Our starting design is a 69-residue minibinder, and its target is a SnoaL-like domain-containing protein.

The target: MRTSEDRVSALEARLCLLEDEREIGRLVASYGPFVDSGDAEAVAALWIPDGVYDVDGLYMEGRDDIIAMVGSRTHQGFIAGGCAHFQGPVHVTVQGDEATAVSYSQLILSRDNEFQVHRVTAHHWRFVRTDEGWKVSRRTSRALDGNPAAHELLKAGTRGAPATRPTTSSPTAATSPAGSSAVEPA

The starting design: QQKRFNLNPDIKDPNFRDQARDIVVRYYAANGDPDPYNLASHGIDIDGMSDEELRDFLYDFMSENFSFV

The predicted pose of the binder on its target:
């Protein structure tokens, strides 16, 4: 019987899980500093090359879209005026080489010598393990303004389940058909 | 044509107005608008704006409507 080897293997599996959760937590925590300092390349590098960032009806596909978002006049205006994308702690579910997470964020702006919470957002994250470590494959974000879509992200993420998405994607993609379900509000 | 969607339209780009319109149209399409090109239904008249007015409108629009900013 290899009881000692079985114990070592079990401990290694537990350690790998904790390391994965910590790496994913660090990845999510890095978004705010990168995006607030305007490091567009560092922000985009958090995603896989063809990764998706789906934000309140703005669908970014691939790293070039994310780089353009960071360089946008609106985002640069926030940086110049003073902003913090405060990323809350992440609830993570790891299953092999994939992971799902949910988190809150606050966008805090400096205005008139005060700090104001401009927006509070629910984020659902999908991650994949790559040869460069964990990367975001899909991030779905919805404002927490009473919108049921944001509540569905929180429910799905705490269960480790995929986010539900409307069928507003391009009809040329051979994706799974969504029924005639309710339209997701902004 | 390659990917034309641009979240960072430059007012000096000859495609500036089309790129700005695409951002607004994509917002409404993703939020379930059955006719997202009918921006007048939302009180938006891009053709009636100068380039400078459209730039400022787009700044406000993105600031109010997108969580990533």

Near the binder's N-terminus, loop residues F5, L7 and N8 lie across a target patch that includes L58, M60, A68 and M69. Helix 1 meets target G57, helix 2 runs along target R73, T74 and F78, and the C-terminal tail reaches the target's strands at H85, R119 and T121.

All structures and binding outcomes here are computed, not measured. Each round mutates the working design, meaning the best one so far.

We want a binder at least as good as the working design, so does L7V/N31V clear that bar? No, it is predicted to fall short. Binder L7 rests on target L58, M60 and M69, while binder N31 only grazes target D56. The variant cannot be placed reliably on the target. Valine may be too short for that hydrophobic patch, or may sit poorly in helix 1, but the two effects cannot be separated.

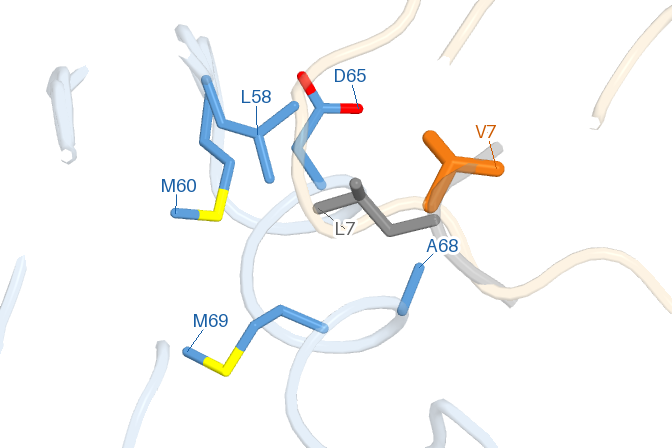
L7V laid onto the earlier pose, with the old side chain gray, the new one orange, and target L58, M60, D65, A68 and M69 blue. In every panel, a dashed line is a polar contact in that particular model; the text follows the consensus of the predictions, so the two can differ.

Would N8M be a gain or a loss for binding? A predicted loss. Binder N8 touches target A68 and S72 and hydrogen-bonds to the backbone of target G71. With methionine, no trustworthy pose emerges, perhaps because this spot needs the hydrogen bonding that an amide offers.

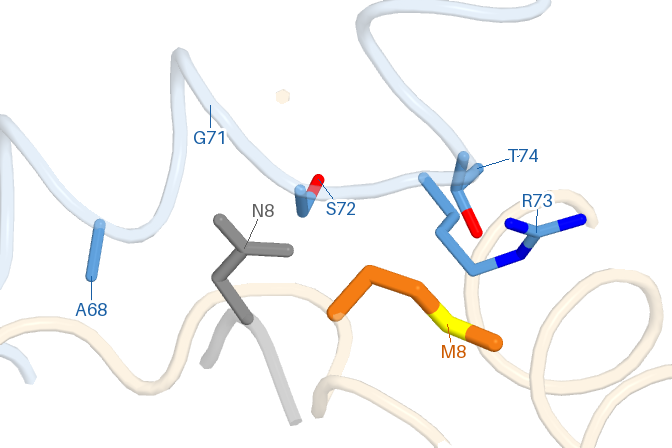
N8M laid onto the earlier pose, beside target A68, G71 and S72.

Does R55Y weaken or strengthen the association? Neither, by prediction. Tyrosine removes a positive charge close to target R73 and makes a backbone hydrogen bond with it. But the pose shifts, and binder N8 and Y59 lose their hydrogen bonds to target G71 and T74, with N8 turning to the R73 backbone. The changes may simply cancel, and we keep the starting design.

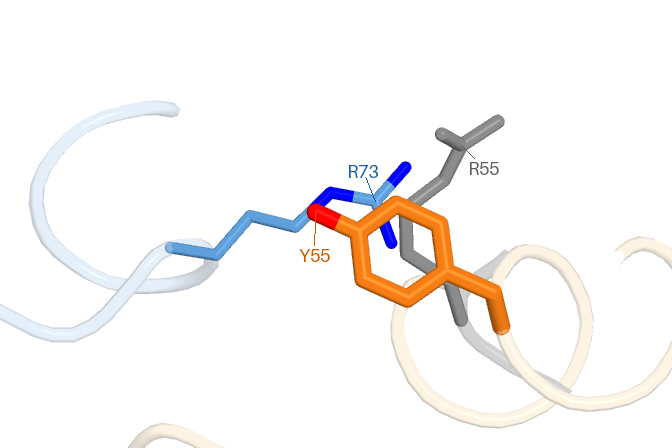
R55Y beside target R73.

How does L7P/V69A stack up against the working design? Far ahead in predicted binding, and it becomes the working design. In a shifted pose, binder P7 keeps target L58 and M60 and trades M69 for D65 and A68. Binder V69 only skimmed target H85 and R119, whereas A69 makes backbone hydrogen bonds to target Y31 and Y53. Proline may stiffen the loop and alanine may let the tail settle, though this round cannot divide the credit.

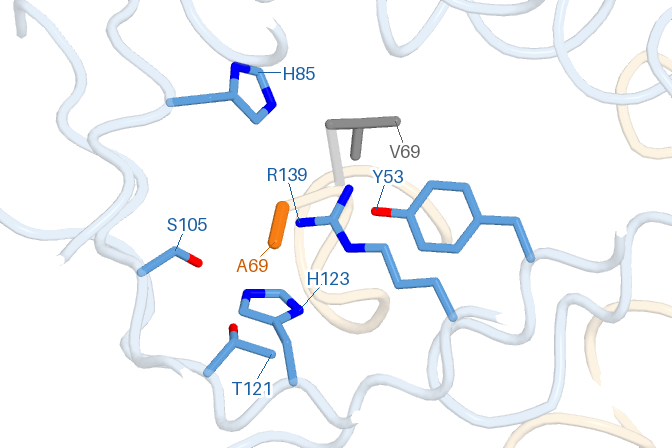
V69A, with the old binder laid onto the new pose, among target Y53, H85, T121 and R139.

Does A30N/L58Q improve recognition of the target? No, predicted recognition worsens greatly. Binder A30 sits against target D56, which asparagine only brushes. The binder's own L58 hardly reaches target T74, and glutamine finds no lasting contact. The pose moves, and binder M62 loses target T74. Crowding at position 30 or a disturbed helix 2 could be responsible.

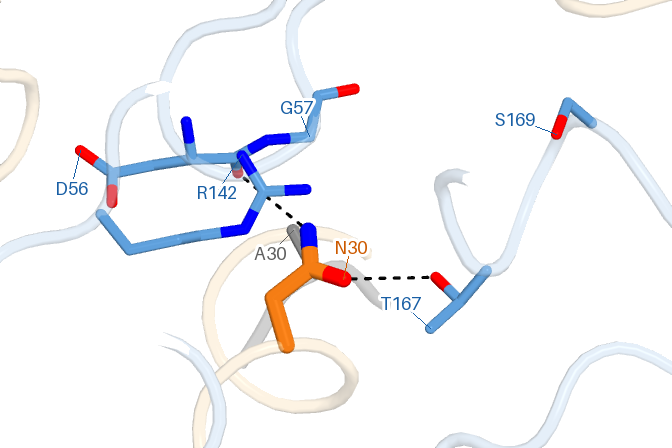
A30N near target D56, G57 and R142.

Does N8S at least match the working design? No, its predicted binding falls short. Binder N8 touches both A68 and S72 on the target, while serine keeps only S72. Taken with the methionine result, this suggests that asparagine's reach and polarity both matter.

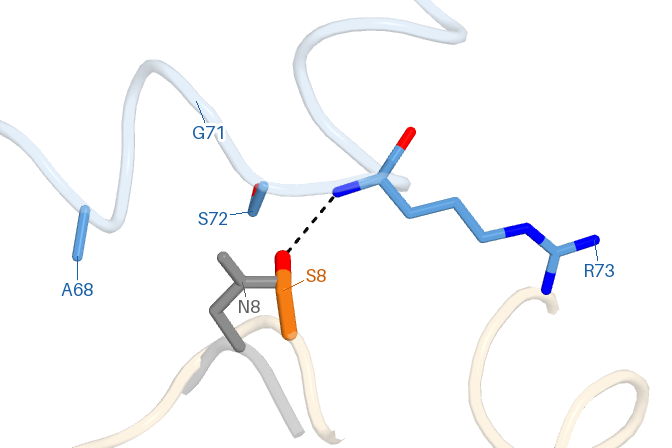
N8S beside target A68 and S72.

Is A30Q a gain or a loss? A loss, as computed. Glutamine lies against target G57 instead of D56. Binder S67 gains a hydrogen bond to target R119 but lets go of D56 and T121. A longer side chain at position 30 seems to disturb the fit as far away as the tail.

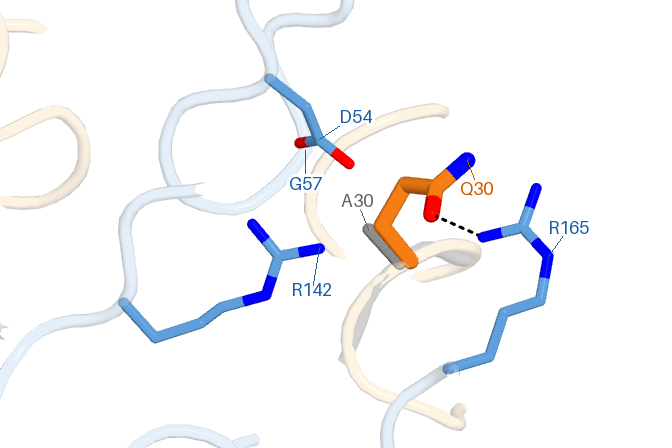
A30Q, with the old binder laid onto the new pose, near target D54, G57 and R142.

Does R26G/A69V loosen or tighten the association? It is predicted to loosen it sharply. Binder R26 had leaned on target G57, and A69 had bonded through the backbone to target Y31 and Y53. The variant has no dependable pose. Glycine could destabilize helix 1 and valine could crowd the tail, so this pair alone convicts neither.

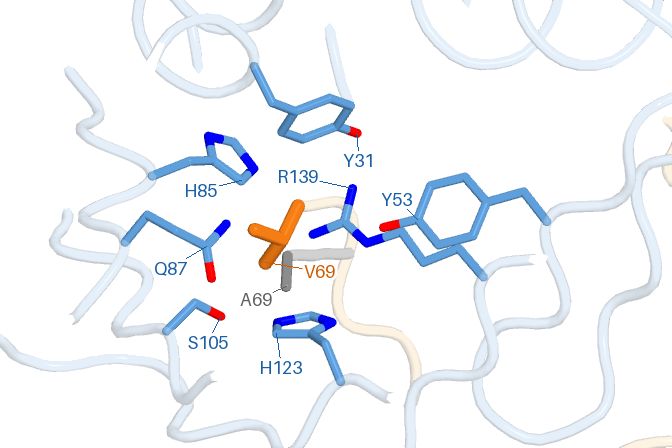
A69V among target Y31, Y53, H85 and R139.

Where does F5L stand against the working design? Ahead in modelled binding, so we carry it forward. Binder F5 lay against target L58 and Y59. With leucine the pose shifts, and a backbone-to-backbone hydrogen bond forms with target Y59, which binder Q2 now touches too. The smaller side chain may let the loop pair with the target's strand, outweighing contacts lost at binder P7 and S67.

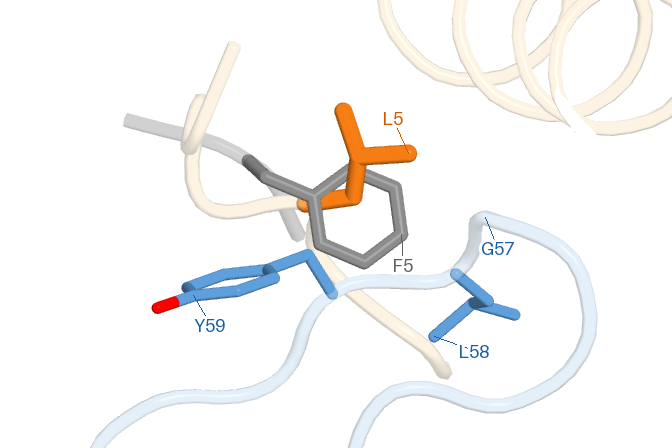
F5L beside target G57, L58 and Y59.

Does M62Y bring better recognition? No, predicted recognition is far worse. Tyrosine keeps methionine's contact with target T74 and adds target L58, but binder L5 loses its backbone bond to target Y59. The rigid ring may be nudging the N-terminal loop out of place.

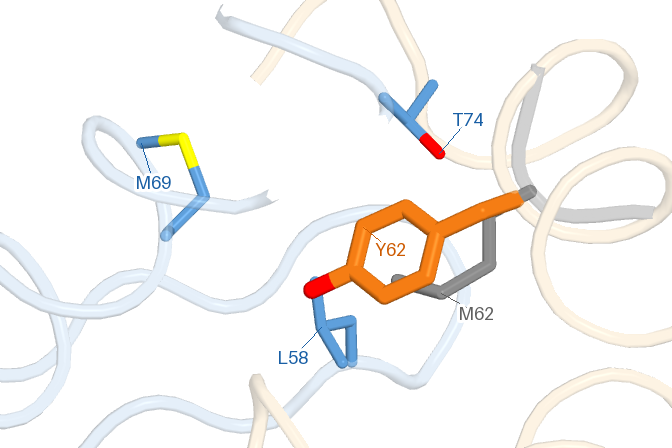
M62Y among target L58, M69 and T74.

Does D18F meet the standard of the working design? No, it is predicted to fall far below it. Neither side chain at this helix 1 position holds a steady contact with the target. Binder N8 loses its bond to the target R73 backbone, but the contacts do not explain so large a drop.

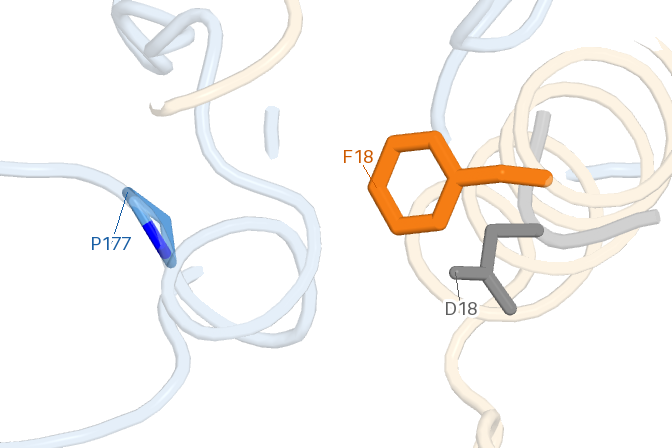
D18F shown with target P177.

Would A69V alone be a gain or a loss? A large predicted loss. Binder A69 by now nestles against target T121, with a backbone bond to target R139. Valine keeps that bond, adds one to target Y53 and presses on target H85, but the pose shifts and binder N8, E64 and N65 lose polar contacts. The branched side chain appears too bulky, which suggests that alanine contributed to the earlier L7P/V69A gain.

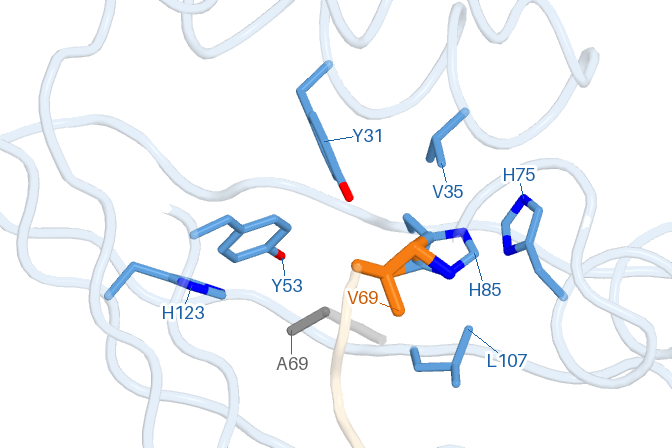
A69V among target Y31, Y53, H85 and L107.

Does A30E weaken or strengthen the association? It weakens it severely in the prediction, leaving no reliable pose. Alanine sits against target D56, so glutamate would probably bring both bulk and a repelling negative charge. Every larger residue tried here has come with a setback.

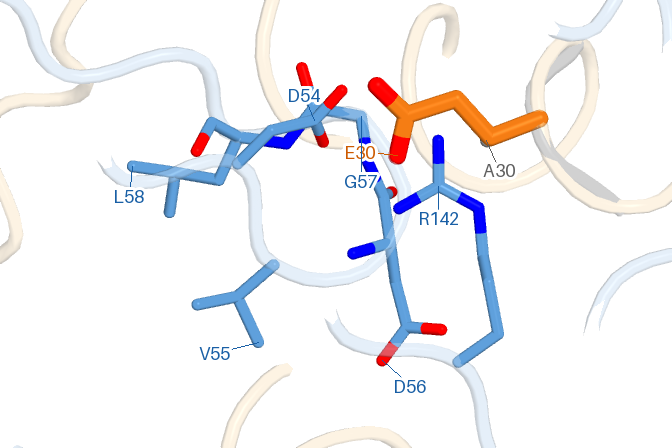
A30E laid onto the earlier pose, near target D54, D56 and G57.

How does F66D compare with the working design? Far behind in computed binding. Binder F66 covers target V55, D56 and L58 and makes a backbone hydrogen bond to target R119. The variant cannot be positioned with confidence. Aspartate likely gives up the hydrophobic cover while setting one acid beside another.

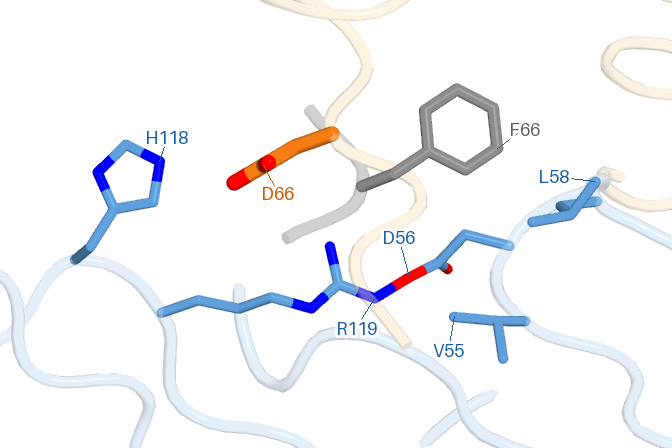
F66D beside target V55, D56, L58 and R119.

Does Q2Y/Y37I sharpen recognition? No, it is predicted to worsen. Binder Y2 keeps glutamine's contact with target Y59 and adds R165 and P185, while binder I37 loses the contact Y37 had with target P171. Binder N8 also releases target R73, and F66 releases target V55. We cannot tell which mutation does the harm.

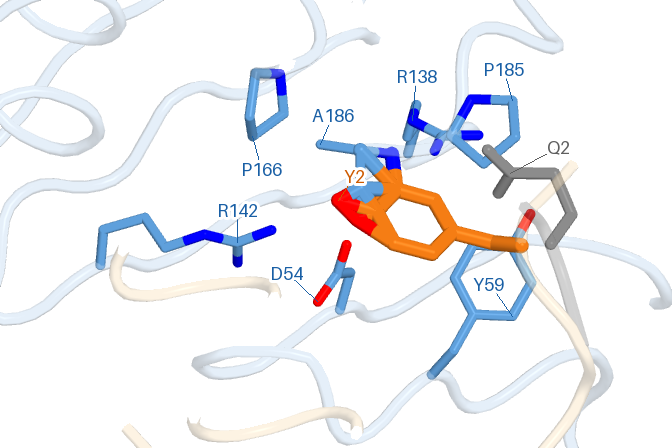
Q2Y near target Y59, P166 and P185.

Is S67A at least as good as the working design? No, it comes up short in the prediction. Binder S67 makes a backbone hydrogen bond to target H85 and touches target L107 and R119, while alanine retains only R119. The hydroxyl may help hold the tail in a suitable shape.

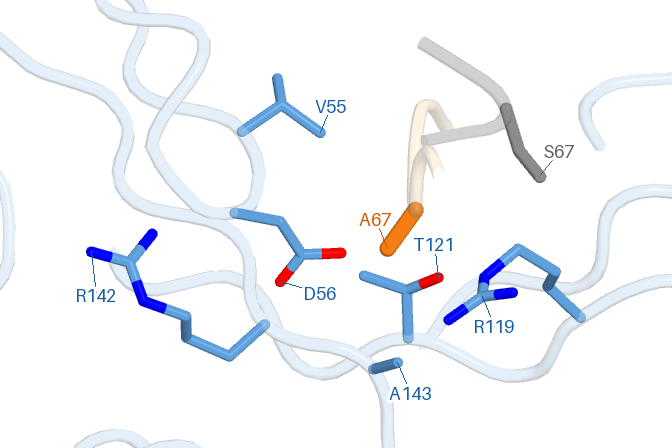
S67A, with the old binder laid onto the new pose, near target D56, R119 and T121.

Would N31K be a gain or a loss for binding? A predicted gain, and it joins the working design. Binder N31 hydrogen-bonded to target N147. Lysine instead forms a salt bridge with target D145, and binder A30 picks up N147 through a backbone bond. The new charge pair plausibly outweighs the losses, which include a salt bridge from binder E64 to target R111.

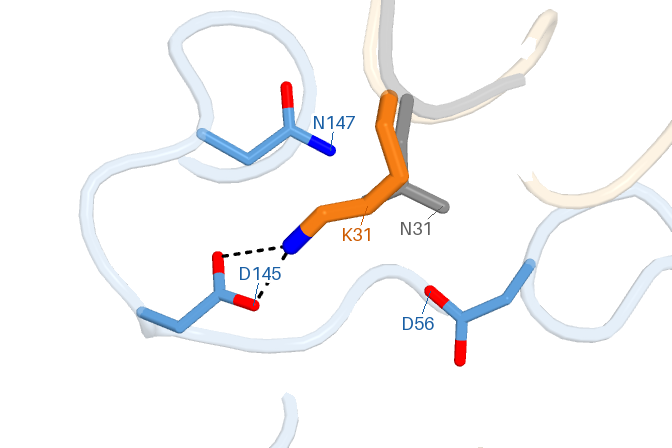
N31K near target D56, D145 and N147.

Does R26S weaken or strengthen the association? Neither, as modelled, so R26 stays. Arginine rests on target G57, while serine scarcely reaches D56 or G57. Binder A30 loses its bond to target N147, and binder S63 regains target F78. The arginine contact seems dispensable.

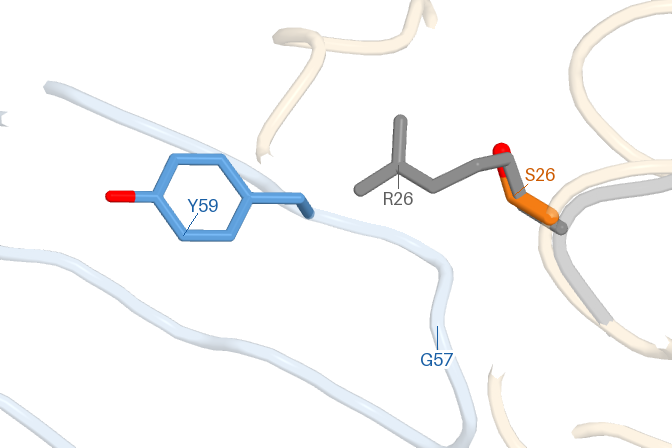
R26S near target G57 and Y59.

The best design overall carries F5L/L7P/N31K/V69A. It is predicted to bind far better than the start, with a confidently modelled interface.

Its sequence: QQKRLNPNPDIKDPNFRDQARDIVVRYYAAKGDPDPYNLASHGIDIDGMSDEELRDFLYDFMSENFSFA

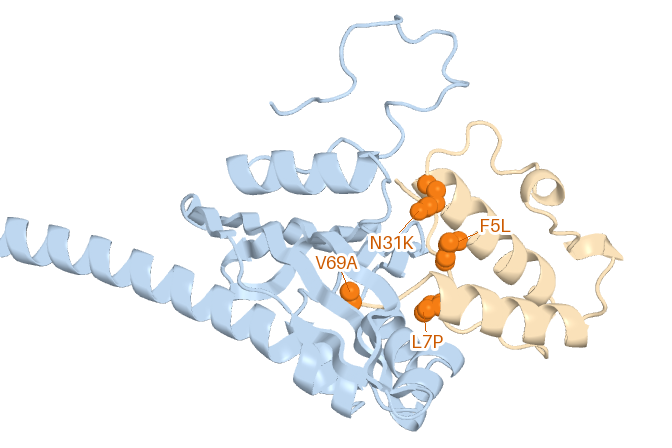
The final complex, with the target pale blue, the binder pale orange and the side chains that differ from the start as orange spheres.

So what does this target want from a binder? In the N-terminal loop, the predictions favor leucine at 5, whose backbone pairs with target Y59, and asparagine at 8, beside target S72 and R73. Proline at 7 fits over target M60, A68 and M69, though it was never tested alone. On helix 1 they favor a small alanine at 30 against target D56 and a positive lysine at 31 facing target D145. On helix 2, flexible methionine at 62 suits target T74.

In the tail, they favor hydrophobic F66 over target V55 and L58, serine at 67, and a small alanine at 69, with backbone bonds to target Y53, Q87 and R139. Binder F68, never varied, lies against target L58, M69, T74 and H75.

Binder positions 26 and 55 tolerate serine and tyrosine respectively. The predictions argue against extra bulk at 30, 62 or 69, against acids at 30 or 66 near target D56, and against phenylalanine at 18, even though that position has no steady contact with the target.